# Mutations at the interface of a SinR minibinder

The target is SinR from Pseudomonas, and the sequence used here may represent a single domain of the protein.

Target sequence: MPQYLITYDLHQSGRNYEKVKQGITALGESAKLLESVWLVSHPYTASQIVDHLKVFIDGNDSVAVIELGKNWSTLRVLSEGVTFLKKHRP

Starting binder, 78 residues: MTLEELREKLRRNEGVFQVSVNGRTYAILIFPRQLALGRKEADGDWTVLMVRPNLPSSTSKEELAEEIVRAVEEDQAQ

Predicted structure:
Amino acid sequence: MPQYLITYDLHQSGRNYEKVKQGITALGESAKLLESVWLVSHPYTASQIVDHLKVFIDGNDSVAVIELGKNWSTLRVLSEGVTFLKKHRP
Amino acid sequence: MTLEELREKLRRNEGVFQVSVNGRTYAILIFPRQLALGRKEADGDWTVLMVRPNLPSSTSKEELAEEIVRAVEEDQAQ
Repeated sequence: MPQYLITYDLHQSGRNYEKVKQGITALGESAKLLESVWLVSHPYTASQIVDHLKVFIDGNDSVAVIELGKNWSTLRVLSEGVTFLKKHRP
Repeated sequence: MTLEELREKLRRNEGVFQVSVNGRTYAILIFPRQLALGRKEADGDWTVLMVRPNLPSSTSKEELAEEIVRAVEEDQAQ
């Protein structure tokens, strides 16, 4: 099962943070790591995840999806993100 | 495509894709335990119609397909 880091930059005046959260959590098991950074577990490709996330952002917003390797380190991030990393990248 | 064609596609497939039904474009996410449905607006933005992030593992492919088809039917009726 691949794990992905998802990061976004929301520029629209509406600032649809709840909408993007809906889109990310719809992918399956997920955890917030930083203010605009999530981790997800998802069986399909980064390209398909981007296609899905387009529904939950507007045309001025940016998103990047990067598959996690095994080597990771964190400093002062959200605790649910660390729990996720320890579970899926022990 | 028609609603029946959509139902058959959803019964046989999982993934992320877009379809056109009666002139409206829908974005669909369908996996064994997750569903999402959006409709494309005239300005190119999307309206989220349905999100099911953690369905029971006992949910059948037919149940997944029918839930999406029903949400599309409701949207078409507006």

The site on the target combines helical residues, including K19, A26, L27, H52, K54, V55 and F56, with loop residues such as H42, P43, Y44, D58 and G59. The binder faces it mainly with four β-strands. All structures and outcomes here are computed predictions, and none is a laboratory measurement.

Each trial mutates the template, meaning the best binder so far, and is judged against it.

## Trial 1: L29F

With L29F, predicted binding is much stronger. On the binder's second strand, leucine rests against only the target's H52, whereas phenylalanine also reaches L27, H42 and Y44. The broad, flat ring probably fills this largely aromatic patch better.

Hydrogen bonds appear nearby as well: the backbones of binder G15 and I30 bond to target Y44, and binder Q34 bonds to the backbone of target L27. This variant becomes the template.

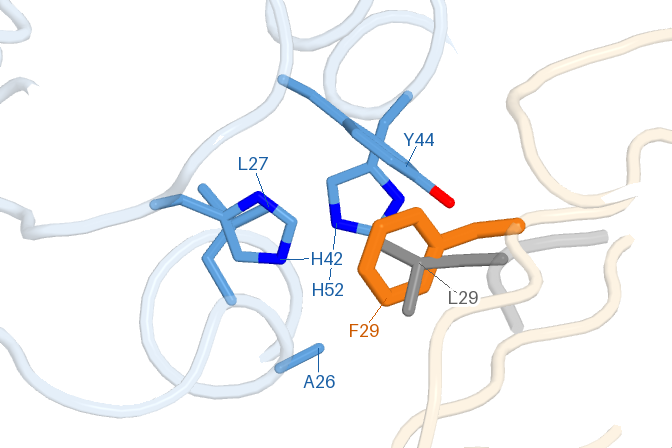
L29F among target A26, L27, H42, Y44 and H52, with the old side chain gray, the new one orange and target residues blue. Here and below, any dashes link polar atoms that lie close in one sampled model; the description keeps to bonds found in a majority of the models.

## Trial 2: P53E

P53E underperforms badly in silico. The binder's proline sits in a loop and leans on target A26, but the glutamate variant cannot be placed reliably on the target. The mutation plausibly costs both a nonpolar contact and the stiffness that proline gives a loop. The template keeps P53.

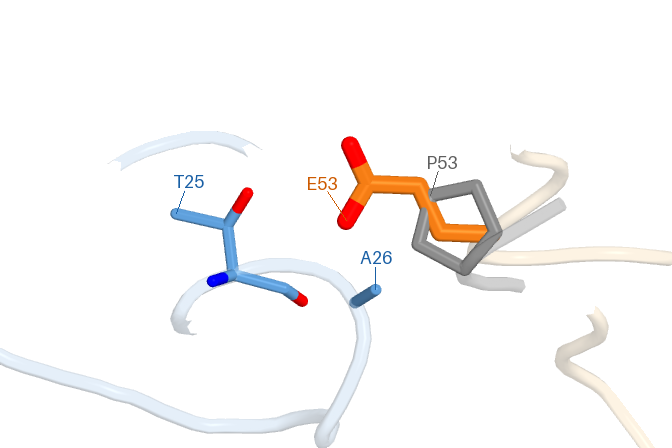
P53E beside target T25 and A26.

## Trial 3: A27G and F29Y

Together, A27G and F29Y are computed to be highly unfavorable. On the second strand, glycine grazes target V55 much as alanine does. Tyrosine keeps the phenylalanine's contacts and adds a hydrogen bond to target H42. However, binder Q34 loses its bonds to target H42 and the L27 backbone, and binder V51 leaves target A26.

The new hydroxyl may compete with Q34, or glycine may loosen the strand. Neither mutation is kept.

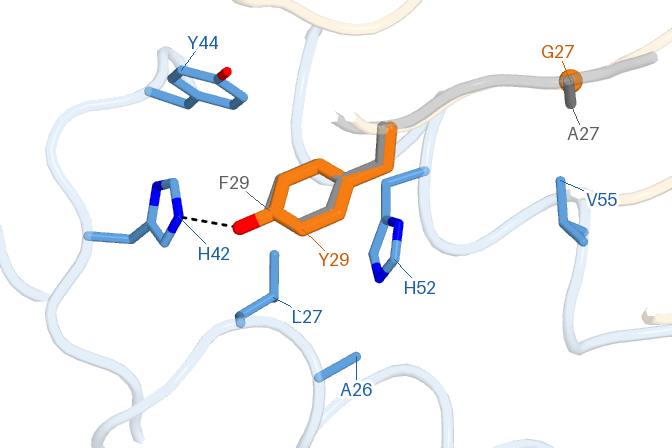
F29Y and A27G with target A26, L27, H42, Y44, H52 and V55.

## Trial 4: F29W

The F29W variant is predicted to bind far more weakly. Phenylalanine nestles among target L27, H42, Y44 and H52, while tryptophan leaves the modelled complex uncertain. The patch seems to suit a single ring and may lack room for a fused pair, so F29 stays.

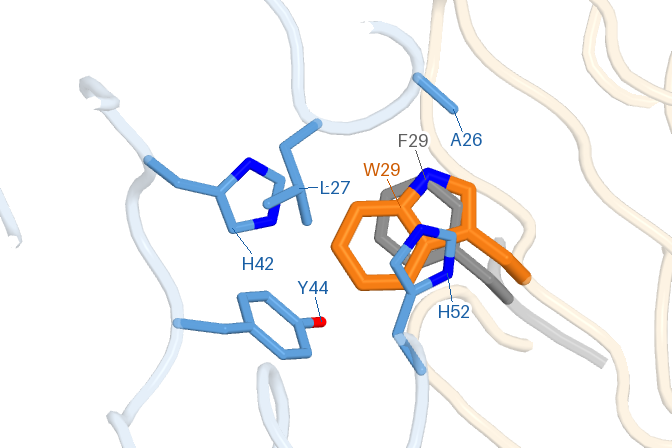
F29W against target A26, L27, H42, Y44 and H52.

## Trial 5: Q18E and A36T

The predicted effect of Q18E with A36T is positive. On the first strand, glutamine has no stable partner, but glutamate forms a salt bridge with target K54. On the third, alanine only brushes target H52 and F56, whereas threonine fits against both and hydrogen-bonds to H52. Binder W46 also gains contact with target K54, while binder V51 loses target A26.

Charge pairing and closer packing could both contribute, and their shares cannot be separated. Both mutations enter the template.

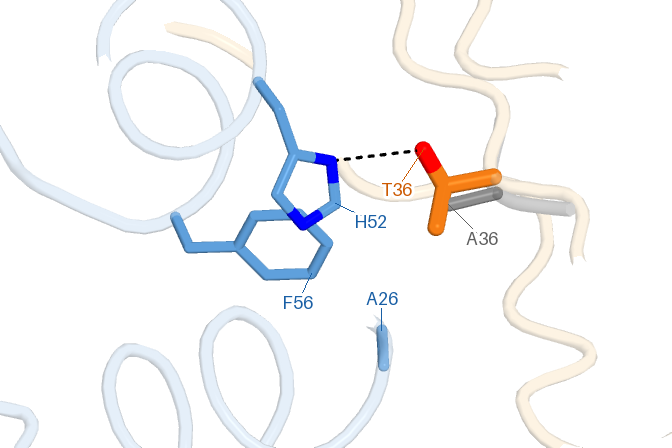
A36T near target A26, H52 and F56.

## Trial 6: G38K and D45N

Predicted binding is much weaker with G38K and D45N. In the template, G38 on the third strand lies just within reach of target V55. Binder D45, on the fourth, bonds to the backbone of target G59 and sits near the like-charged D58. The variant has no dependable binding arrangement. Lysine may crowd the space that glycine leaves open, although this pair alone cannot show that. Both are discarded.

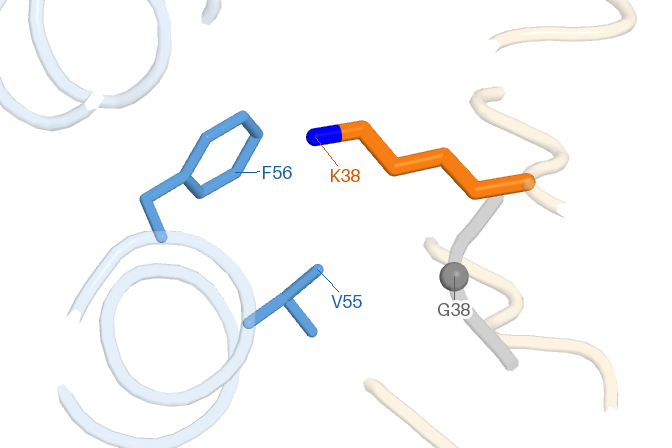
G38K next to target V55 and F56.

## Trial 7: F29L and F31M

Combining F29L and F31M gives a strongly negative predicted effect. Back at binder position 29, leucine again reaches only target H52, giving up L27, H42 and Y44. On the same strand, methionine retains the contacts of F31 with target H42, P43 and Y44. Binder T36 loses its hydrogen bond to target H52.

Given trial 1, losing the ring at 29 probably explains at least part of the decline. Both phenylalanines remain.

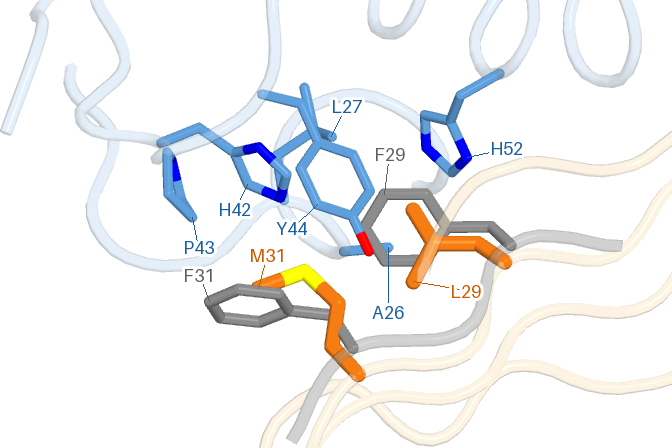
F29L and F31M with target A26, L27, H42, P43, Y44 and H52.

## Trial 8: I30G and Q34R

The variant carrying I30G and Q34R falls far short of the template in silico. Binder I30 ties the second strand to target Y44 through its backbone, and Q34 on the third bonds to target H42 and the L27 backbone. After mutation, the binder's position is unresolved. Glycine may make the strand too flexible, and arginine, longer and able only to donate hydrogen bonds, may be a poor substitute for an amide. The template is unchanged.

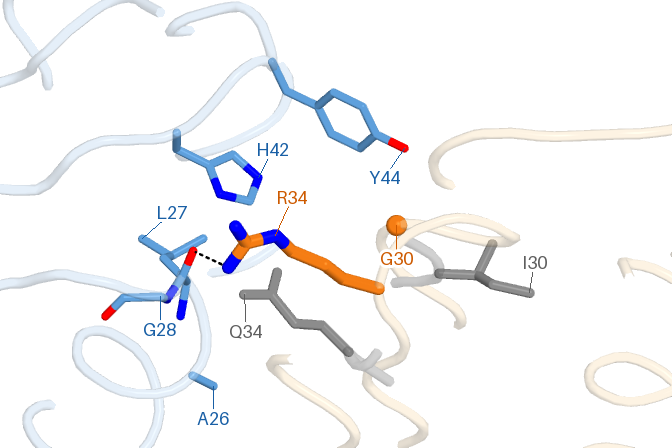
Q34R and I30G near target A26, L27, G28, H42 and Y44.

## Trial 9: D45N

D45N alone leaves predicted binding about the same. Asparagine preserves the hydrogen bond to the backbone of target G59 and removes the negative charge near target D58, so that repulsion apparently costs little. The result also points to G38K as the likely cause of the decline in trial 6. The template retains D45.

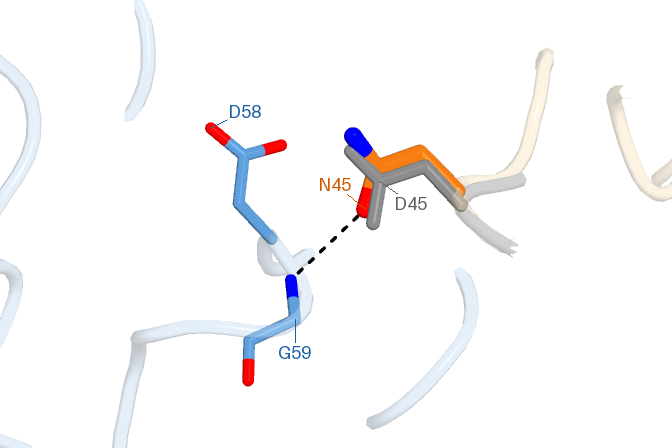
D45N beside target D58 and G59.

## Trial 10: F31Q and W46Y

F31Q with W46Y is predicted to bind much more weakly. Binder F31 covers target H42, P43 and Y44. On the fourth strand, W46 lies against target K54 and V55 and makes a backbone hydrogen bond to K19. The variant yields no trustworthy complex. Both mutations shrink a large nonpolar surface, so either could be responsible, and neither is adopted.

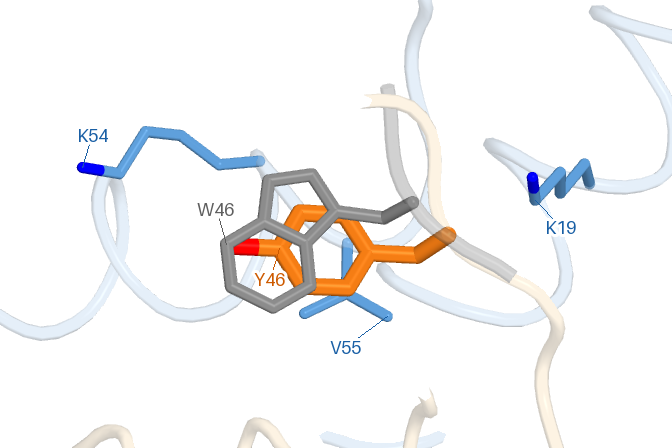
W46Y with target K19, K54 and V55.

## Trial 11: A27P

In silico, A27P is markedly unfavorable. The alanine makes only glancing contact with target V55, yet proline leaves the binder without a well-defined placement. The likely cause lies within the binder: proline lacks a backbone amide hydrogen and tends to disrupt β-strands. It is not carried forward.

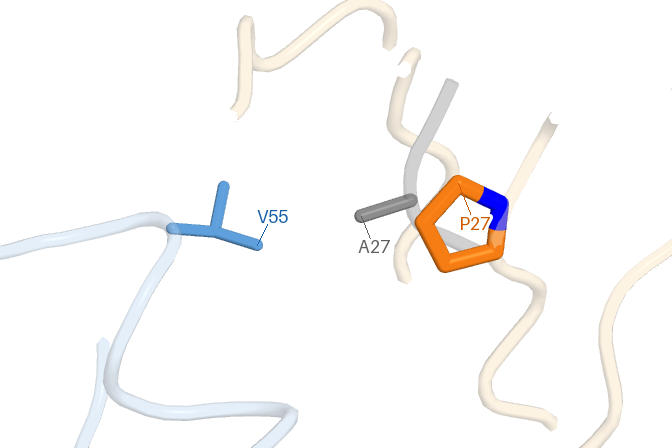
A27P near target V55.

## Trial 12: F31L and V51A

Predicted binding drops sharply with F31L and V51A. In the template, F31 meets target H42, P43 and Y44, and V51 on the fourth strand touches target Q22 and F56. With both side chains shortened, no convincing complex emerges. Nonpolar character alone may be insufficient if the shape no longer fits. Both mutations are dropped.

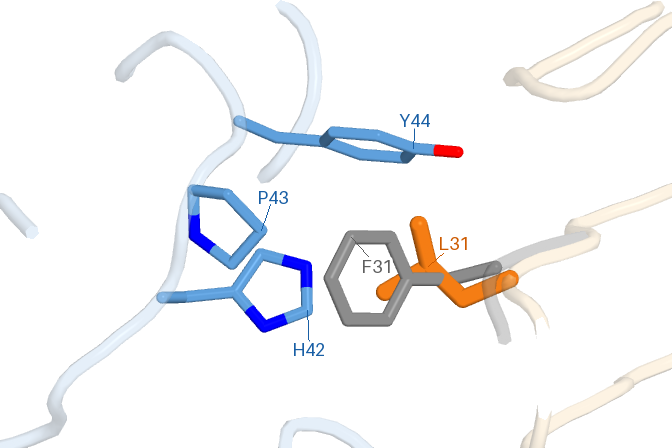
F31L against target H42, P43 and Y44.

## Trial 13: E41D

The predicted effect of E41D is neutral. Neither glutamate nor aspartate at this third-strand position holds a lasting contact with the target. The charge is conserved too, so little change is expected, and E41 stays.

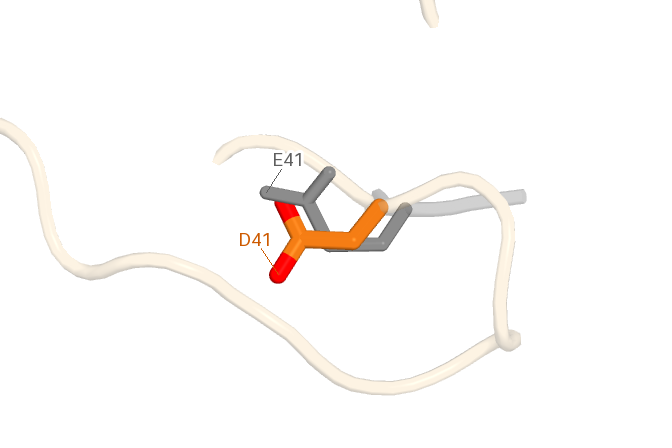
E41D, with no target residue close enough to be drawn.

## Trial 14: F31M and D45R

F31M and D45R together underperform by a wide margin in silico. They replace the ring against target H42, P43 and Y44 and the side chain bonded to the target's G59 backbone. Arginine could in principle pair with target D58, but the complex is too uncertain to show this. Methionine keeps its contacts in trial 7, which casts some suspicion on the bulky arginine without isolating it. The template stands.

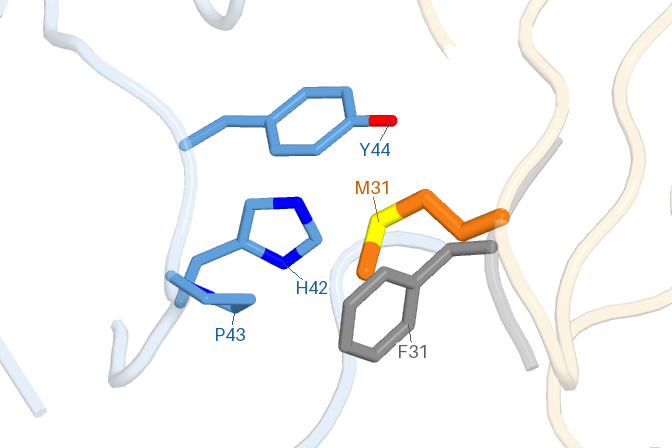
F31M beside target H42, P43 and Y44.

## Trial 15: W46M and P53L

The computed effect of W46M with P53L is strongly negative. Binder W46 spans target K54 and V55, binder P53 meets target A26, and without them the prediction does not settle on a reliable arrangement. Both replacements are nonpolar, so the missing ingredient may be tryptophan's breadth, proline's rigidity or both. Neither is retained.

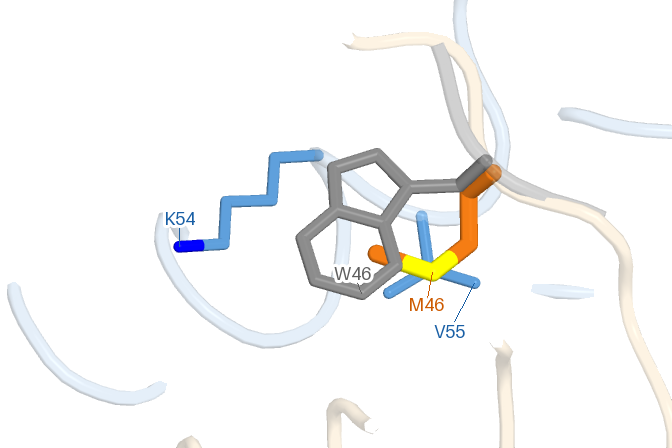
W46M, laid onto the earlier design's pose, with target K54 and V55.

## Trial 16: N13E and A27S

With N13E and A27S, the binder outperforms the template in silico. Loop position 13 has no persistent target contact before or after. Serine at 27 still skims target V55 and now D51 as well. Binder V51 regains target A26, while binder T36 loses its hydrogen bond to target H52. These small shifts do not clearly explain the gain, and neither mutation can be credited alone. Both are kept.

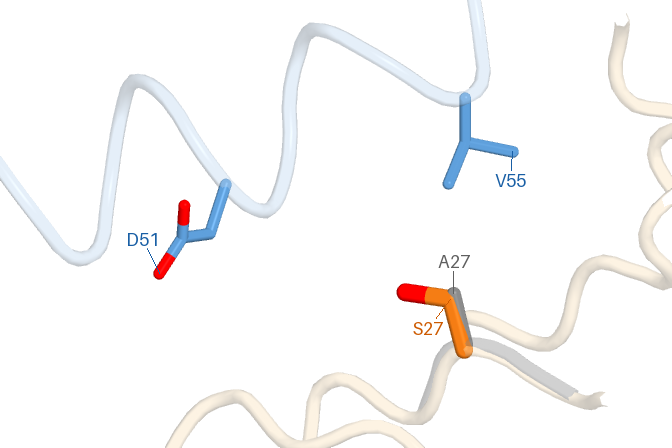
A27S near target D51 and V55.

## The resulting design

The best design comes from trial 16 and carries N13E, Q18E, A27S, L29F and A36T. Its interface is modelled with confidence, and it is predicted to bind far more tightly than the starting binder.

Final sequence: MTLEELREKLRREEGVFEVSVNGRTYSIFIFPRQLTLGRKEADGDWTVLMVRPNLPSSTSKEELAEEIVRAVEEDQAQ

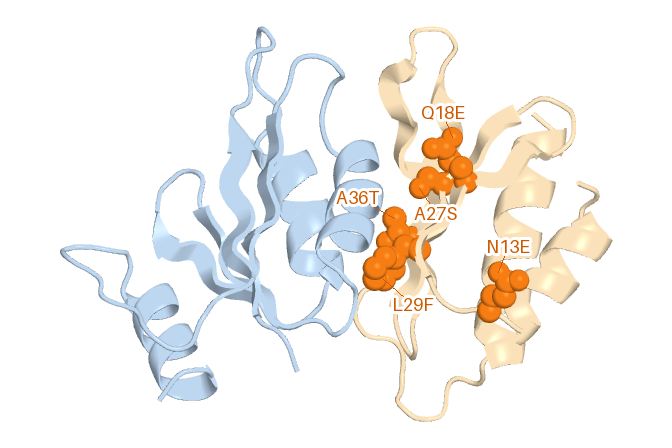
The final complex, with the target pale blue, the binder pale orange and side chains that differ from the start as orange spheres.

## What the predictions favor

The clearest preference is phenylalanine at binder position 29, against target L27, H42, Y44 and H52. Leucine appears too small there and tryptophan too large. Around it, the favored designs keep hydrogen bonds from binder G15 and I30 to target Y44, and from binder Q34 to target L27 and H42.

Further packing comes from binder V16, F31, W46, V48, V51 and P53. The predictions favor keeping the aromatic rings at 31 and 46, although these are only ever replaced alongside another mutation. Also favored, as a pair, are an acid at 18 facing target K54 and threonine at 36 against target H52 and F56.

Position 27 accommodates alanine or serine, 41 either acid, and 45 aspartate or asparagine. The predictions argue against proline at 27, against replacing the proline at 53, and probably against a long, charged side chain at 38.